Mutating an antibody against a Burkholderiales chaperone ATPase

A histidine sits midway along one helix of the target site, with acidic and hydrophobic side chains around it and a second helix and short loops nearby. The target is a Burkholderiales ATPase with chaperone activity, possibly just one domain of it, and the binder is an antibody Fv. All structures here are models, so every effect on binding is a prediction and none is a measurement.

Target sequence: MYDHNQTLVPDSFLALYTRNSRPTLERRELEARYEACEDLALHVAELCRNRQQGVDDAPEALHHCYDGLIAPPLSTPRPEAVWVVRRVAELLEWPVPGWVDSAGE

Starting antibody: VH: EVQLVESGGVLVKPGGSLKLSCAASGFPVKDFAMSWVRQTPEKRLEWVATIFPRNDTSYYTDDVKGRFTVSRDNARNNLFLQMSHLRSEDTGIYYCSRSGGIFDSSFWGRGTTLTVSS VL: DIQMTQSPTSLSVSVGETVTITCRISENTGGDLAWYQQKEGKSPQLLVYAVSKTHDGVPSRFSGSGSGTQYSLKINSLQSEDFGNYYCQHLSFVLLTFGGGTKVEIK

Predicted complex (target, then binder):
């Protein structure tokens, strides 16, 4: 019998909490963190669209997004902040700037 | 038509607790980011809290973290603000609003007045 | 935290005058900015969103502008129904910050 309370978490987010092929969070917490990050990404993408930002704005806009995520009061863990930035770029069909790959380190 | 109606504001002593309600109609609260904003006696507007759709992820201004909890009942289409350890600085008119998508009309309730005084 | 400075704190003006209200934010966050009008005894009403987009039903005499750290609301040829309080609001992610308000009184 299928339990309908499970959230479908994409592999890119699962990877943040997988070590030696094992999850590092309980499933319920993993799902909660994923949904918070997805909600943030959807919100930021809408703000960028409202400001009519395009591909030429992407490096600055995505850097502002990252800086806001890791700073108080949000204090988002760096791997999640990188995930959100990539998700925003995906939602807007923007290329991911090269700095994103090194920011999660 | 979209309406937001706040209720539950009363006189409360410092250190007290109170729950404010916001009844929404004309849209499902589950689909929108919803906010509480308060207006001080000096007429300043202060953001209090926002609850996001999907899993009820919530964000708070620093002054209220640990004291206030925003929540909603999607089935009854209500938004709530649970407040504890109230201070005189929490005195004001509390509005609920539909925040997020600016392309939708911004909607504010009529407000409910909280007074925190000895 | 984002600090907002709204000026002037109050204005006393005649009908037909042009009014400019300014809002300065402490740093460029790439966030969005909106303007609200609040008449006595009423809740705030949206005038301008996305810096310069006029909300439906708002008269064309209202316009918003600005970028970076400085933004303005302009009221051309102010009408008697325009008196009240005006607030800027900065939206950065989930965080909302309001300016201190500007009271506009008819002389």
């Amino acid at each position: 019998m299928y339990d309908h309370n499970q959230t479908l978490v994409p592999d890119s987010f699962l990877a943040l909490y997988t070590r030696n092929s094992r999850p590092t969070l309980e499933r319920r917490e993993l799902e909660a963190r994923y949904e918070a990050c997805e909600d943030l990404a959807l919100h930021v993408a809408e703000l960028c669209r409202n400001r009519q930002q395009g591909v030429d704005d992407a490096p600055e806009a995505l850097h502002h997004c990252y800086d806001g995520l890791i700073a108080p009061p949000l204090s988002t863990p760096r791997p999640e902040a990188v995930w959100v930035v990539r998700r925003v770029a995906e939602l807007l069909e923007w290329p991911v700037p090269g700095w994103v790959d090194s920011a999660g380190e | 038509e979209v309406q937001l109606v706040e209720s539950g504001g009363v006189l409360v002593k410092p250190g007290g607790s109170l729950k404010l309600s916001c009844a929404a109609s004309g849209f499902p609260v589950k689909d929108f980011a919803m906010s509480w904003v308060r207006q001080t006696p000096e007429k300043r507007l202060e953001w209090v809290a926002t609850i996001f759709p999907r899993n009820d992820t919530s964000y708070y201004t620093d002054d209220v973290k640990g004291r206030f909890t925003v929540s909603r009942d999607n089935a009854r289409n209500n938004l709530f603000l649970q407040m504890s350890h109230l201070r005189s600085e929490d005195t004001g008119i509390y509005y609920c609003s539909r925040s997020g998508g600016i392309f939708d009309s911004s909607f504010w309730g009529r407000g409910t007045t909280l007074t925190v005084s000895s | 935290d984002i600090q907002m400075t709204q000026s002037p704190t109050s204005l006393s003006v005649s009908v037909g005058e042009t009014v400019t209200i300014t809002c300065r934010i402490s740093e460029n966050t790439g966030g969005d900015l909106a303007w609200y009008q609040q008449k006595e005894g009423k809740s705030p009403q949206l005038l301008v969103y996305a810096v310069s987009k006029t909300h439906d039903g708002v008269p064309s005499r209202f316009s918003g502008s600005g970028s970076g750290t400085q933004y303005s609301l302009k009221i051309n040829s102010l009408q008697s129904e325009d008196f009240g309080n005006y607030y800027c609001q900065h939206l950065s992610f989930v965080l909302l910050t309001f300016g201190g308000g500007t009271k506009v009184e008819i002389k």

HC and LC mark the antibody's heavy and light chains, each numbered sequentially; residues with neither label belong to the target. Each variant is made from, and compared with, the current lead, which at first is the starting antibody.

1. Q: What does HC P53V do in CDR-H2? A: It is predicted to impair binding, and the starting antibody stays. Valine frees the backbone from proline's ring, but neither design settles into a reliable pose, so contacts cannot explain the drop.

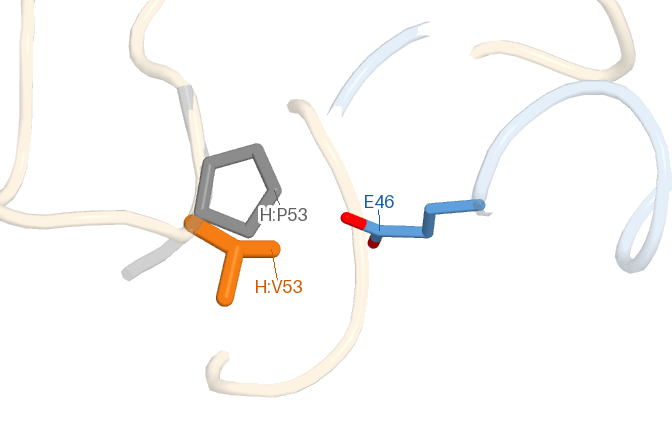
HC P53V near target E46, with the designs overlaid; close-ups show old side chains in gray, new ones in orange and target residues in blue. Dashes in these pictures mark polar contacts in a single prediction; some don't hold up in repeat predictions, and the text doesn't count them.

2. Q: How do HC A33V in CDR-H1 and HC G101S in CDR-H3 fare together? A: Computed binding goes up, and both are carried forward. Where the placement was uncertain, HC V33 now brushes H43 and HC S101 brushes E46. Such light contacts explain little, and neither mutation can be credited alone.

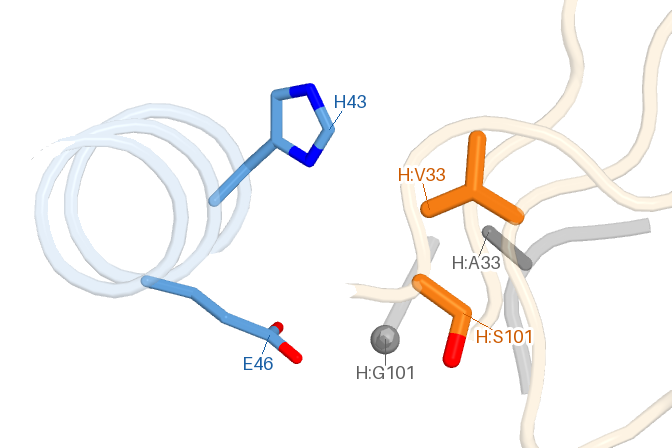
HC A33V and HC G101S with target H43 and E46.

3. Q: What follows from LC V94M in CDR-L3? A: It is computed to be strongly unfavorable and is dropped. The valine rests against L74 in a target loop, whereas the methionine variant has no dependable pose. A short, branched side chain may fit here better than a long, flexible one.

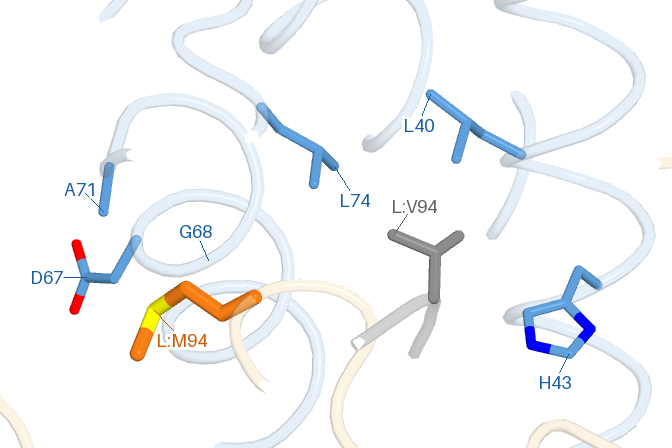
LC V94M, with the designs overlaid, beside target L40, H43 and L74.

4. Q: What is the effect of LC T29I in CDR-L1? A: Computed binding holds about level, so the current lead stands. Threonine and isoleucine both only graze H64. Neighboring LC N28 loses its hydrogen bond to E60 and its packing on H64, apparently at little net cost.

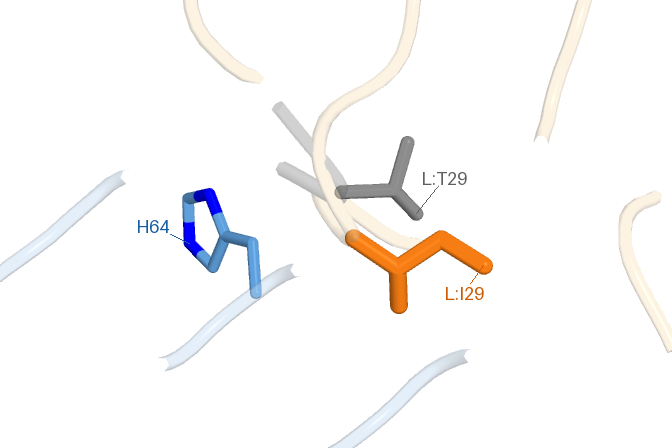
LC T29I beside target H64.

5. Q: What happens with HC R54G in CDR-H2? A: It is expected to hurt badly, and arginine is retained. HC R54 forms salt bridges with E35 and D39, and also lies against D39 and makes a backbone hydrogen bond to it. With glycine, the pose becomes uncertain. This acidic patch probably needs a positive partner, though glycine may also loosen the loop.

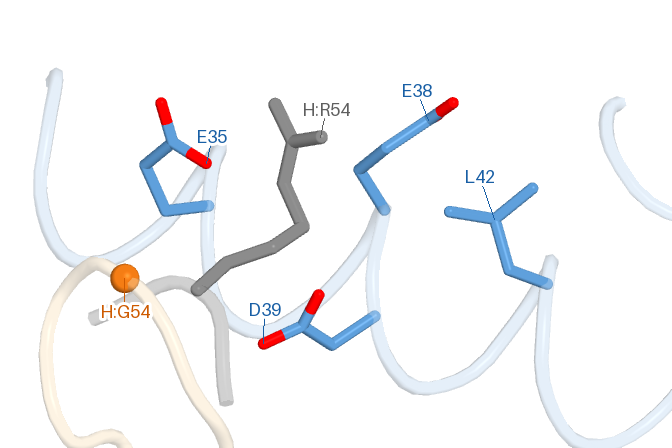
HC R54G, with the designs overlaid, near target E35, E38, D39 and L42.

6. Q: How does LC G30F in CDR-L1 compare? A: The variant is superior by the score and becomes the current lead. Glycine merely skims R51, Q53 and H64, while phenylalanine packs against V44, L47, C48, H64 and C65. The ring likely helps by covering a largely nonpolar surface spanning both helices.

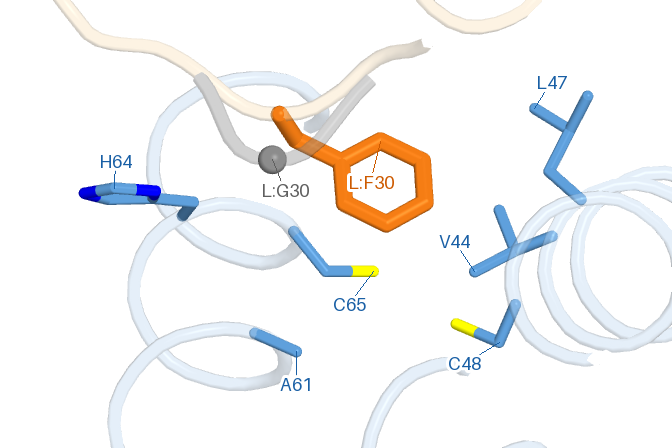
LC G30F with target V44, L47, C48, H64 and C65.

7. Q: What comes of HC F52L and HC P53K in CDR-H2, plus LC S92Y in CDR-L3? A: The set is predicted to improve binding, and all three are kept. HC L52 covers D39, L40 and H43, as phenylalanine did. HC K53 forms a salt bridge with E46, where proline only brushed D39. LC Y92 lies on G68 and hydrogen-bonds to the backbone of H64 and G68, where serine had no lasting contact. HC N55 also gains a backbone hydrogen bond to D39, while LC F30 leaves L47 and C65. Each mutation could contribute, but this variant cannot separate them.

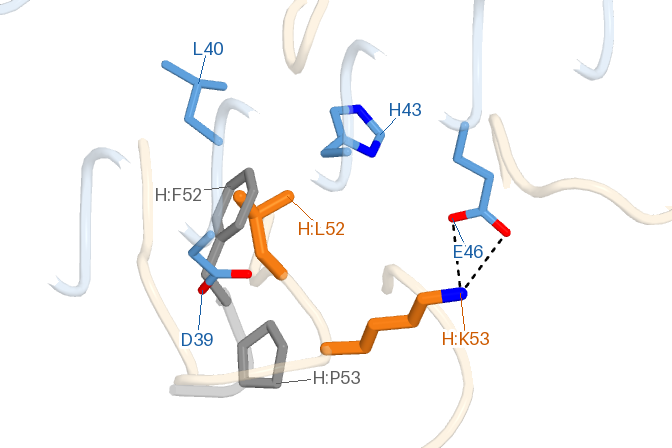
HC F52L and HC P53K with target D39, L40, H43 and E46.

8. Q: What does LC V94M do in this background? A: Computed binding goes down sharply, so valine stays. Valine lightly touches L40, H43 and L74; methionine presses on D39 and H43 and makes a backbone hydrogen bond to H43. Despite some gains elsewhere, HC L52 loses L40 and H43, and the bridge from HC K53 to E46 breaks. The longer side chain seems to displace CDR-H2.

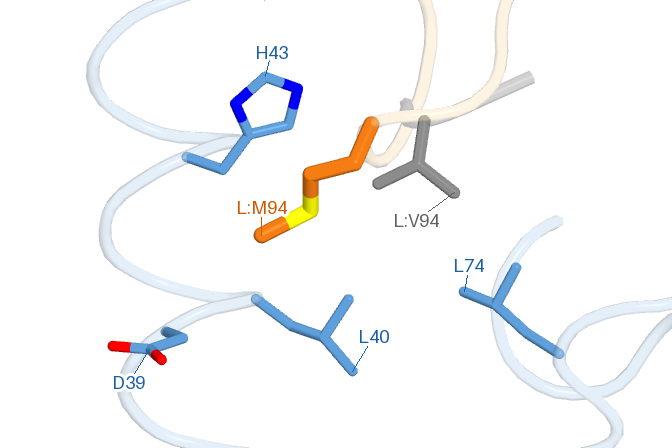
LC V94M with target D39, L40, H43 and L74.

9. Q: How do HC T57I in CDR-H2 and HC G100T and HC S101T in CDR-H3 perform? A: They are far inferior by the score and are discarded. HC T57 packs on A36 and D39 and hydrogen-bonds to D39 through both side chain and backbone; isoleucine, lacking a hydroxyl, keeps only A36. HC T101 grazes E46 in place of serine's backbone hydrogen bond to N50, and HC position 100 makes no stable contact either way. HC L52 again loses L40 and H43, and HC K53 loses E46. The missing hydroxyl is a plausible cause, but is not tested alone.

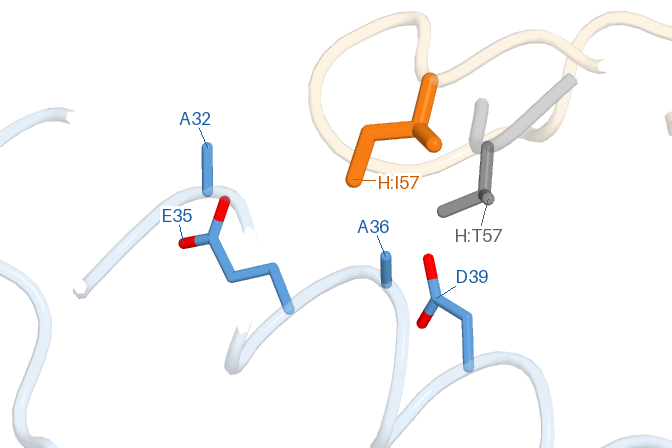
HC T57I with target A32, E35, A36 and D39.

10. Q: What results from HC L52F, a return to the starting residue in CDR-H2? A: It is predicted to impair binding severely, and leucine remains. Both side chains contact D39, L40 and H43, so the visible differences lie elsewhere. HC K53 loses its bridge to E46, HC R54 slips off L42, and HC N55 loses its backbone hydrogen bond to D39, although LC F30 regains L47 and C65. In this background, the smaller leucine probably lets the loop seat properly.

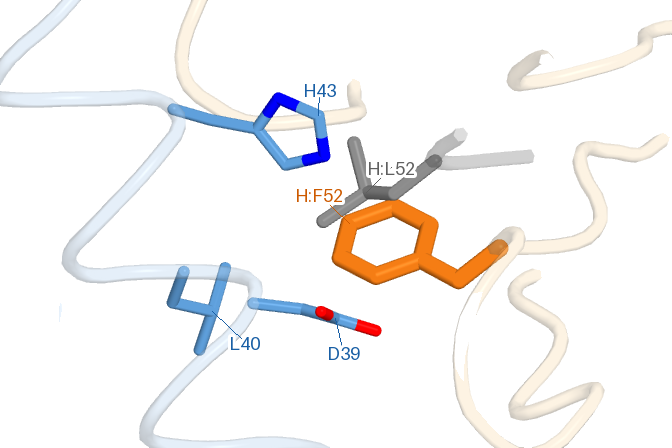
HC L52F with target D39, L40 and H43.

11. Q: What about LC N28T in CDR-L1 with LC F93S and LC V94L in CDR-L3? A: The combination is computed to be highly unfavorable and is set aside. Beforehand, LC N28 makes a backbone hydrogen bond to H64, LC F93 makes one to H43 while packing on V44, C65 and G68, and LC V94 skims L40, H43 and L74. Afterward, no pose is trustworthy. Lost hydrophobic bulk at LC 93 or added length at LC 94 could be responsible, and LC N28T cannot be excluded.

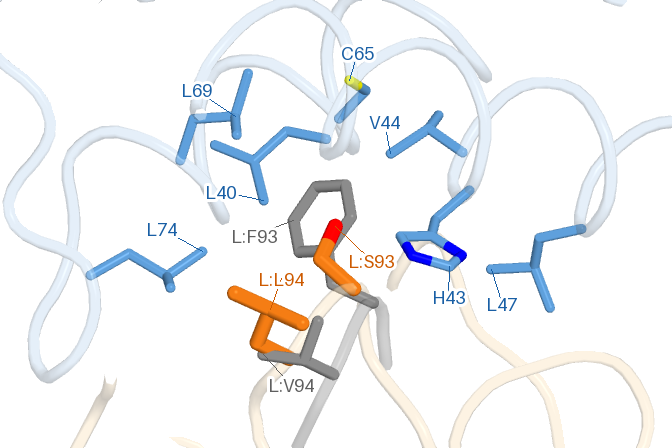
LC F93S and LC V94L with target L40, H43, V44, C65 and L74.

12. Q: How does LC F93I in CDR-L3 fare? A: It is expected to help, and this variant becomes the current lead. Isoleucine preserves the backbone hydrogen bond to H43 and the packing on C65 and G68, while trading V44 for L69. Framework residue HC W47 gains P73, though HC N55 stops packing on D39 and LC L95 on L74. A compact hydrophobic side chain may nest against this helix better than a flat ring.

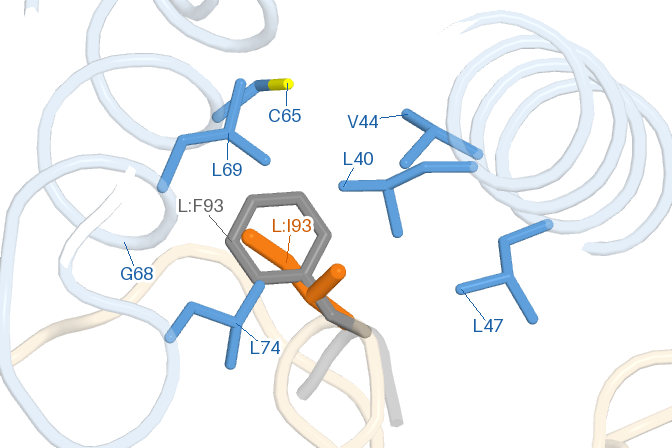
LC F93I with target V44, C65, G68 and L69.

13. Q: What do HC D56S in CDR-H2 and LC G31I in CDR-L1 change? A: Predicted binding is essentially unchanged, and neither is adopted. HC position 56 only grazes D39 with or without its negative charge. LC I31 makes a backbone hydrogen bond to R51, which glycine just brushed, and HC R54 swaps its backbone bond to D39 for a salt bridge. These changes bring no net computed gain.

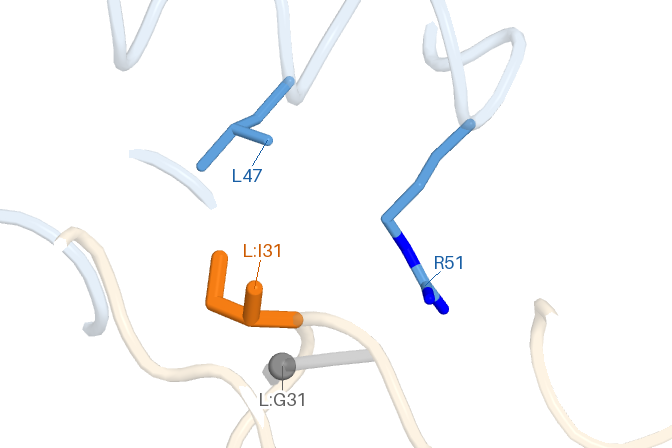
LC G31I with target L47 and R51.

14. Q: What is the result of HC R54G in CDR-H2, LC F30R in CDR-L1 and LC I93G in CDR-L3? A: Computed binding goes down steeply, and the current lead is kept. HC G54 gives up the E35 salt bridge, the D39 backbone bond and the L42 packing. LC G93 keeps its backbone bond to H43 but loses C65, G68 and L69. LC R30 retains E60 and H64 from phenylalanine's contacts, loses A61, and adds a salt bridge to E60 and a backbone bond to R51. The glycines are the likelier culprits, especially given variant 5.

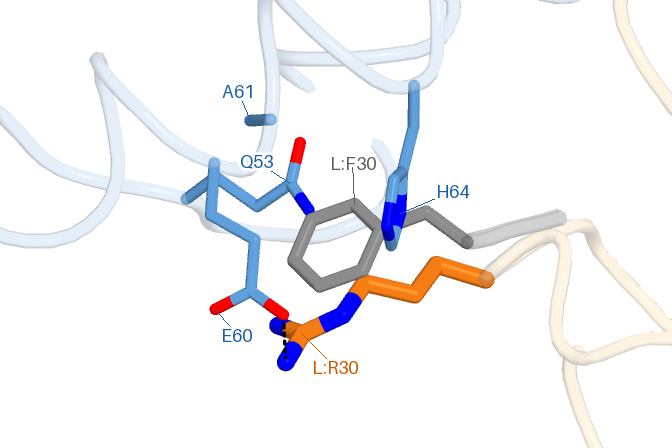
LC F30R with target Q53, E60, A61 and H64.

15. Q: How do HC F103H in CDR-H3, LC F30V in CDR-L1 and LC Y92Q in CDR-L3 compare? A: The set is computed to be roughly neutral and is not taken forward. HC position 103 has no persistent target contact before or after. LC V30 keeps H64 but exchanges E60 and A61 for R51. LC Q92 retains the hydrogen bond to the H64 backbone, loses the one to G68, and packs on both. LC D32 gains a salt bridge with R51, which may offset the losses.

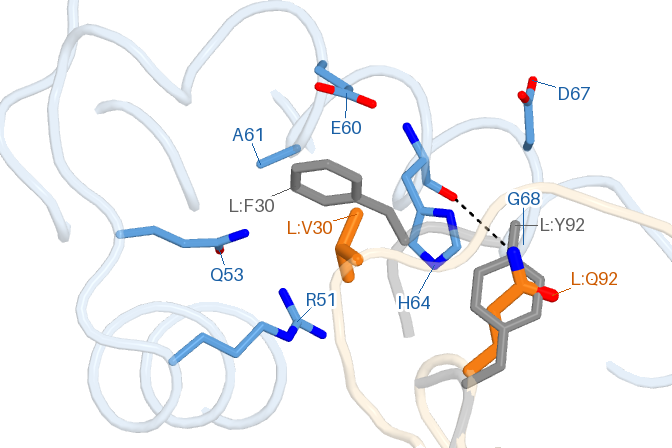
LC F30V and LC Y92Q with target R51, E60, H64 and G68.

16. Q: What does LC D32N do in CDR-L1? A: The score is about the same, so aspartate stays. Aspartate only just reaches R51, whereas neutral asparagine packs against it and forms a hydrogen bond. HC S101 also gains a hydrogen bond to N50. The added contacts may simply balance the lost attraction between opposite charges.

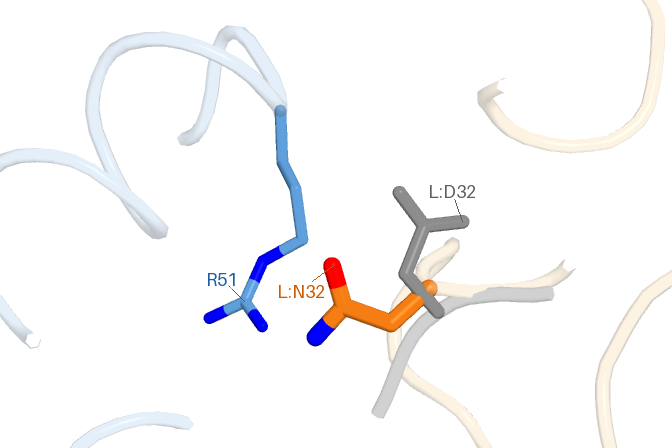
LC D32N beside target R51.

17. Q: What follows from HC V33Q in CDR-H1, HC I102D in CDR-H3 and LC I93W in CDR-L3? A: Together they are expected to hurt greatly, and none is kept. HC Q33 loses valine's light touch on H43. HC D102 replaces packing on N50 with a negative charge close to E46. LC W93 keeps the backbone bond to H43 but leaves C65, G68 and L69 for A36, L40, H43 and L74, adding a hydrogen bond to D39. HC R54 and HC T57 lose their backbone bonds to D39. Charge repulsion and an oversized ring are both plausible causes.

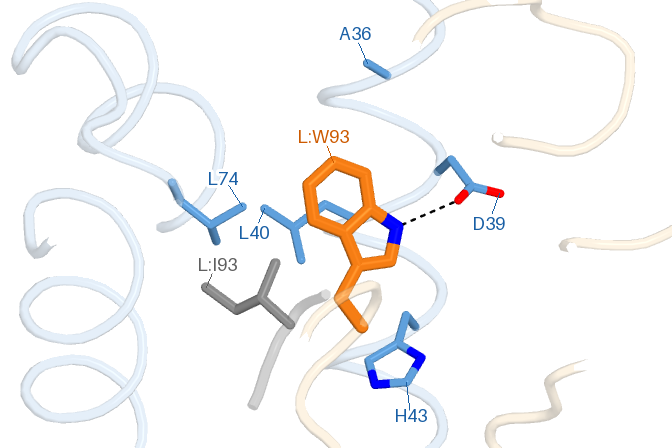
LC I93W, with the designs overlaid, beside target A36, D39, L40, H43 and L74.

18. Q: What is the effect of LC F30Y in CDR-L1? A: Computed binding hardly moves, and phenylalanine stays. Tyrosine packs on the same E60, A61 and H64, adding a hydrogen bond to E60 and a backbone one to R51. Such bonds may gain little over bonds to water.

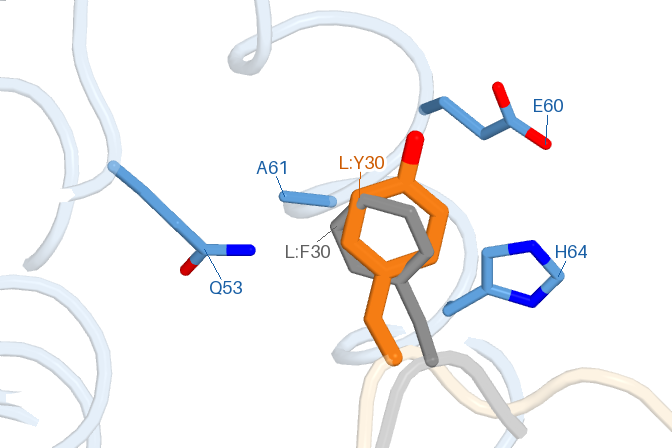
LC F30Y with target Q53, E60, A61 and H64.

The best design overall is variant 12, carrying HC A33V, F52L, P53K and G101S with LC G30F, S92Y and F93I. It is far superior to the start by the score, and its interface is modeled with confidence.

Final antibody: VH: EVQLVESGGVLVKPGGSLKLSCAASGFPVKDFVMSWVRQTPEKRLEWVATILKRNDTSYYTDDVKGRFTVSRDNARNNLFLQMSHLRSEDTGIYYCSRSGSIFDSSFWGRGTTLTVSS VL: DIQMTQSPTSLSVSVGETVTITCRISENTFGDLAWYQQKEGKSPQLLVYAVSKTHDGVPSRFSGSGSGTQYSLKINSLQSEDFGNYYCQHLYIVLLTFGGGTKVEIK

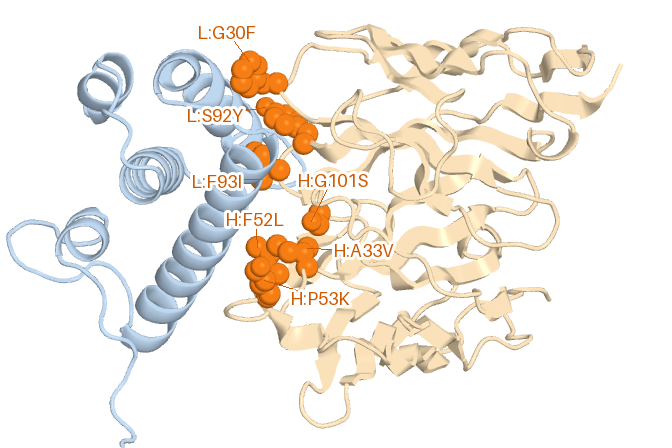
The final complex, with the target in pale blue, the binder in pale orange and side chains that differ from the start as orange spheres.

Against this target, the predictions favor a CDR-H2 that matches the acidic helix. HC R54 supplies positive charge to E35, HC T57 offers a hydroxyl to D39, and HC L52 covers D39, L40 and H43. HC K53 pairs with E46; it is never tested alone, but that bridge disappears in several variants with large predicted losses.

On the light chain, they favor moderate hydrophobic side chains: LC I93 against C65, G68 and L69, and LC V94 against L74. LC 30 does well with an aromatic ring near H64, although valine is tolerated alongside other mutations. LC 92 reaches the H64 backbone with either tyrosine or glutamine. HC W47, HC Y59 and LC L95 complete the packing around P73 and L74.

The predictions argue against glycine at HC 54, phenylalanine at HC 52 in the improved background, and methionine at LC 94. With less certainty, since these appear only in combinations, they disfavor an acid at HC 102 near E46, losing the hydroxyl at HC 57, and very small or very large residues at LC 93. Extra hydrogen bonds to R51 or E60 bring no clear predicted benefit.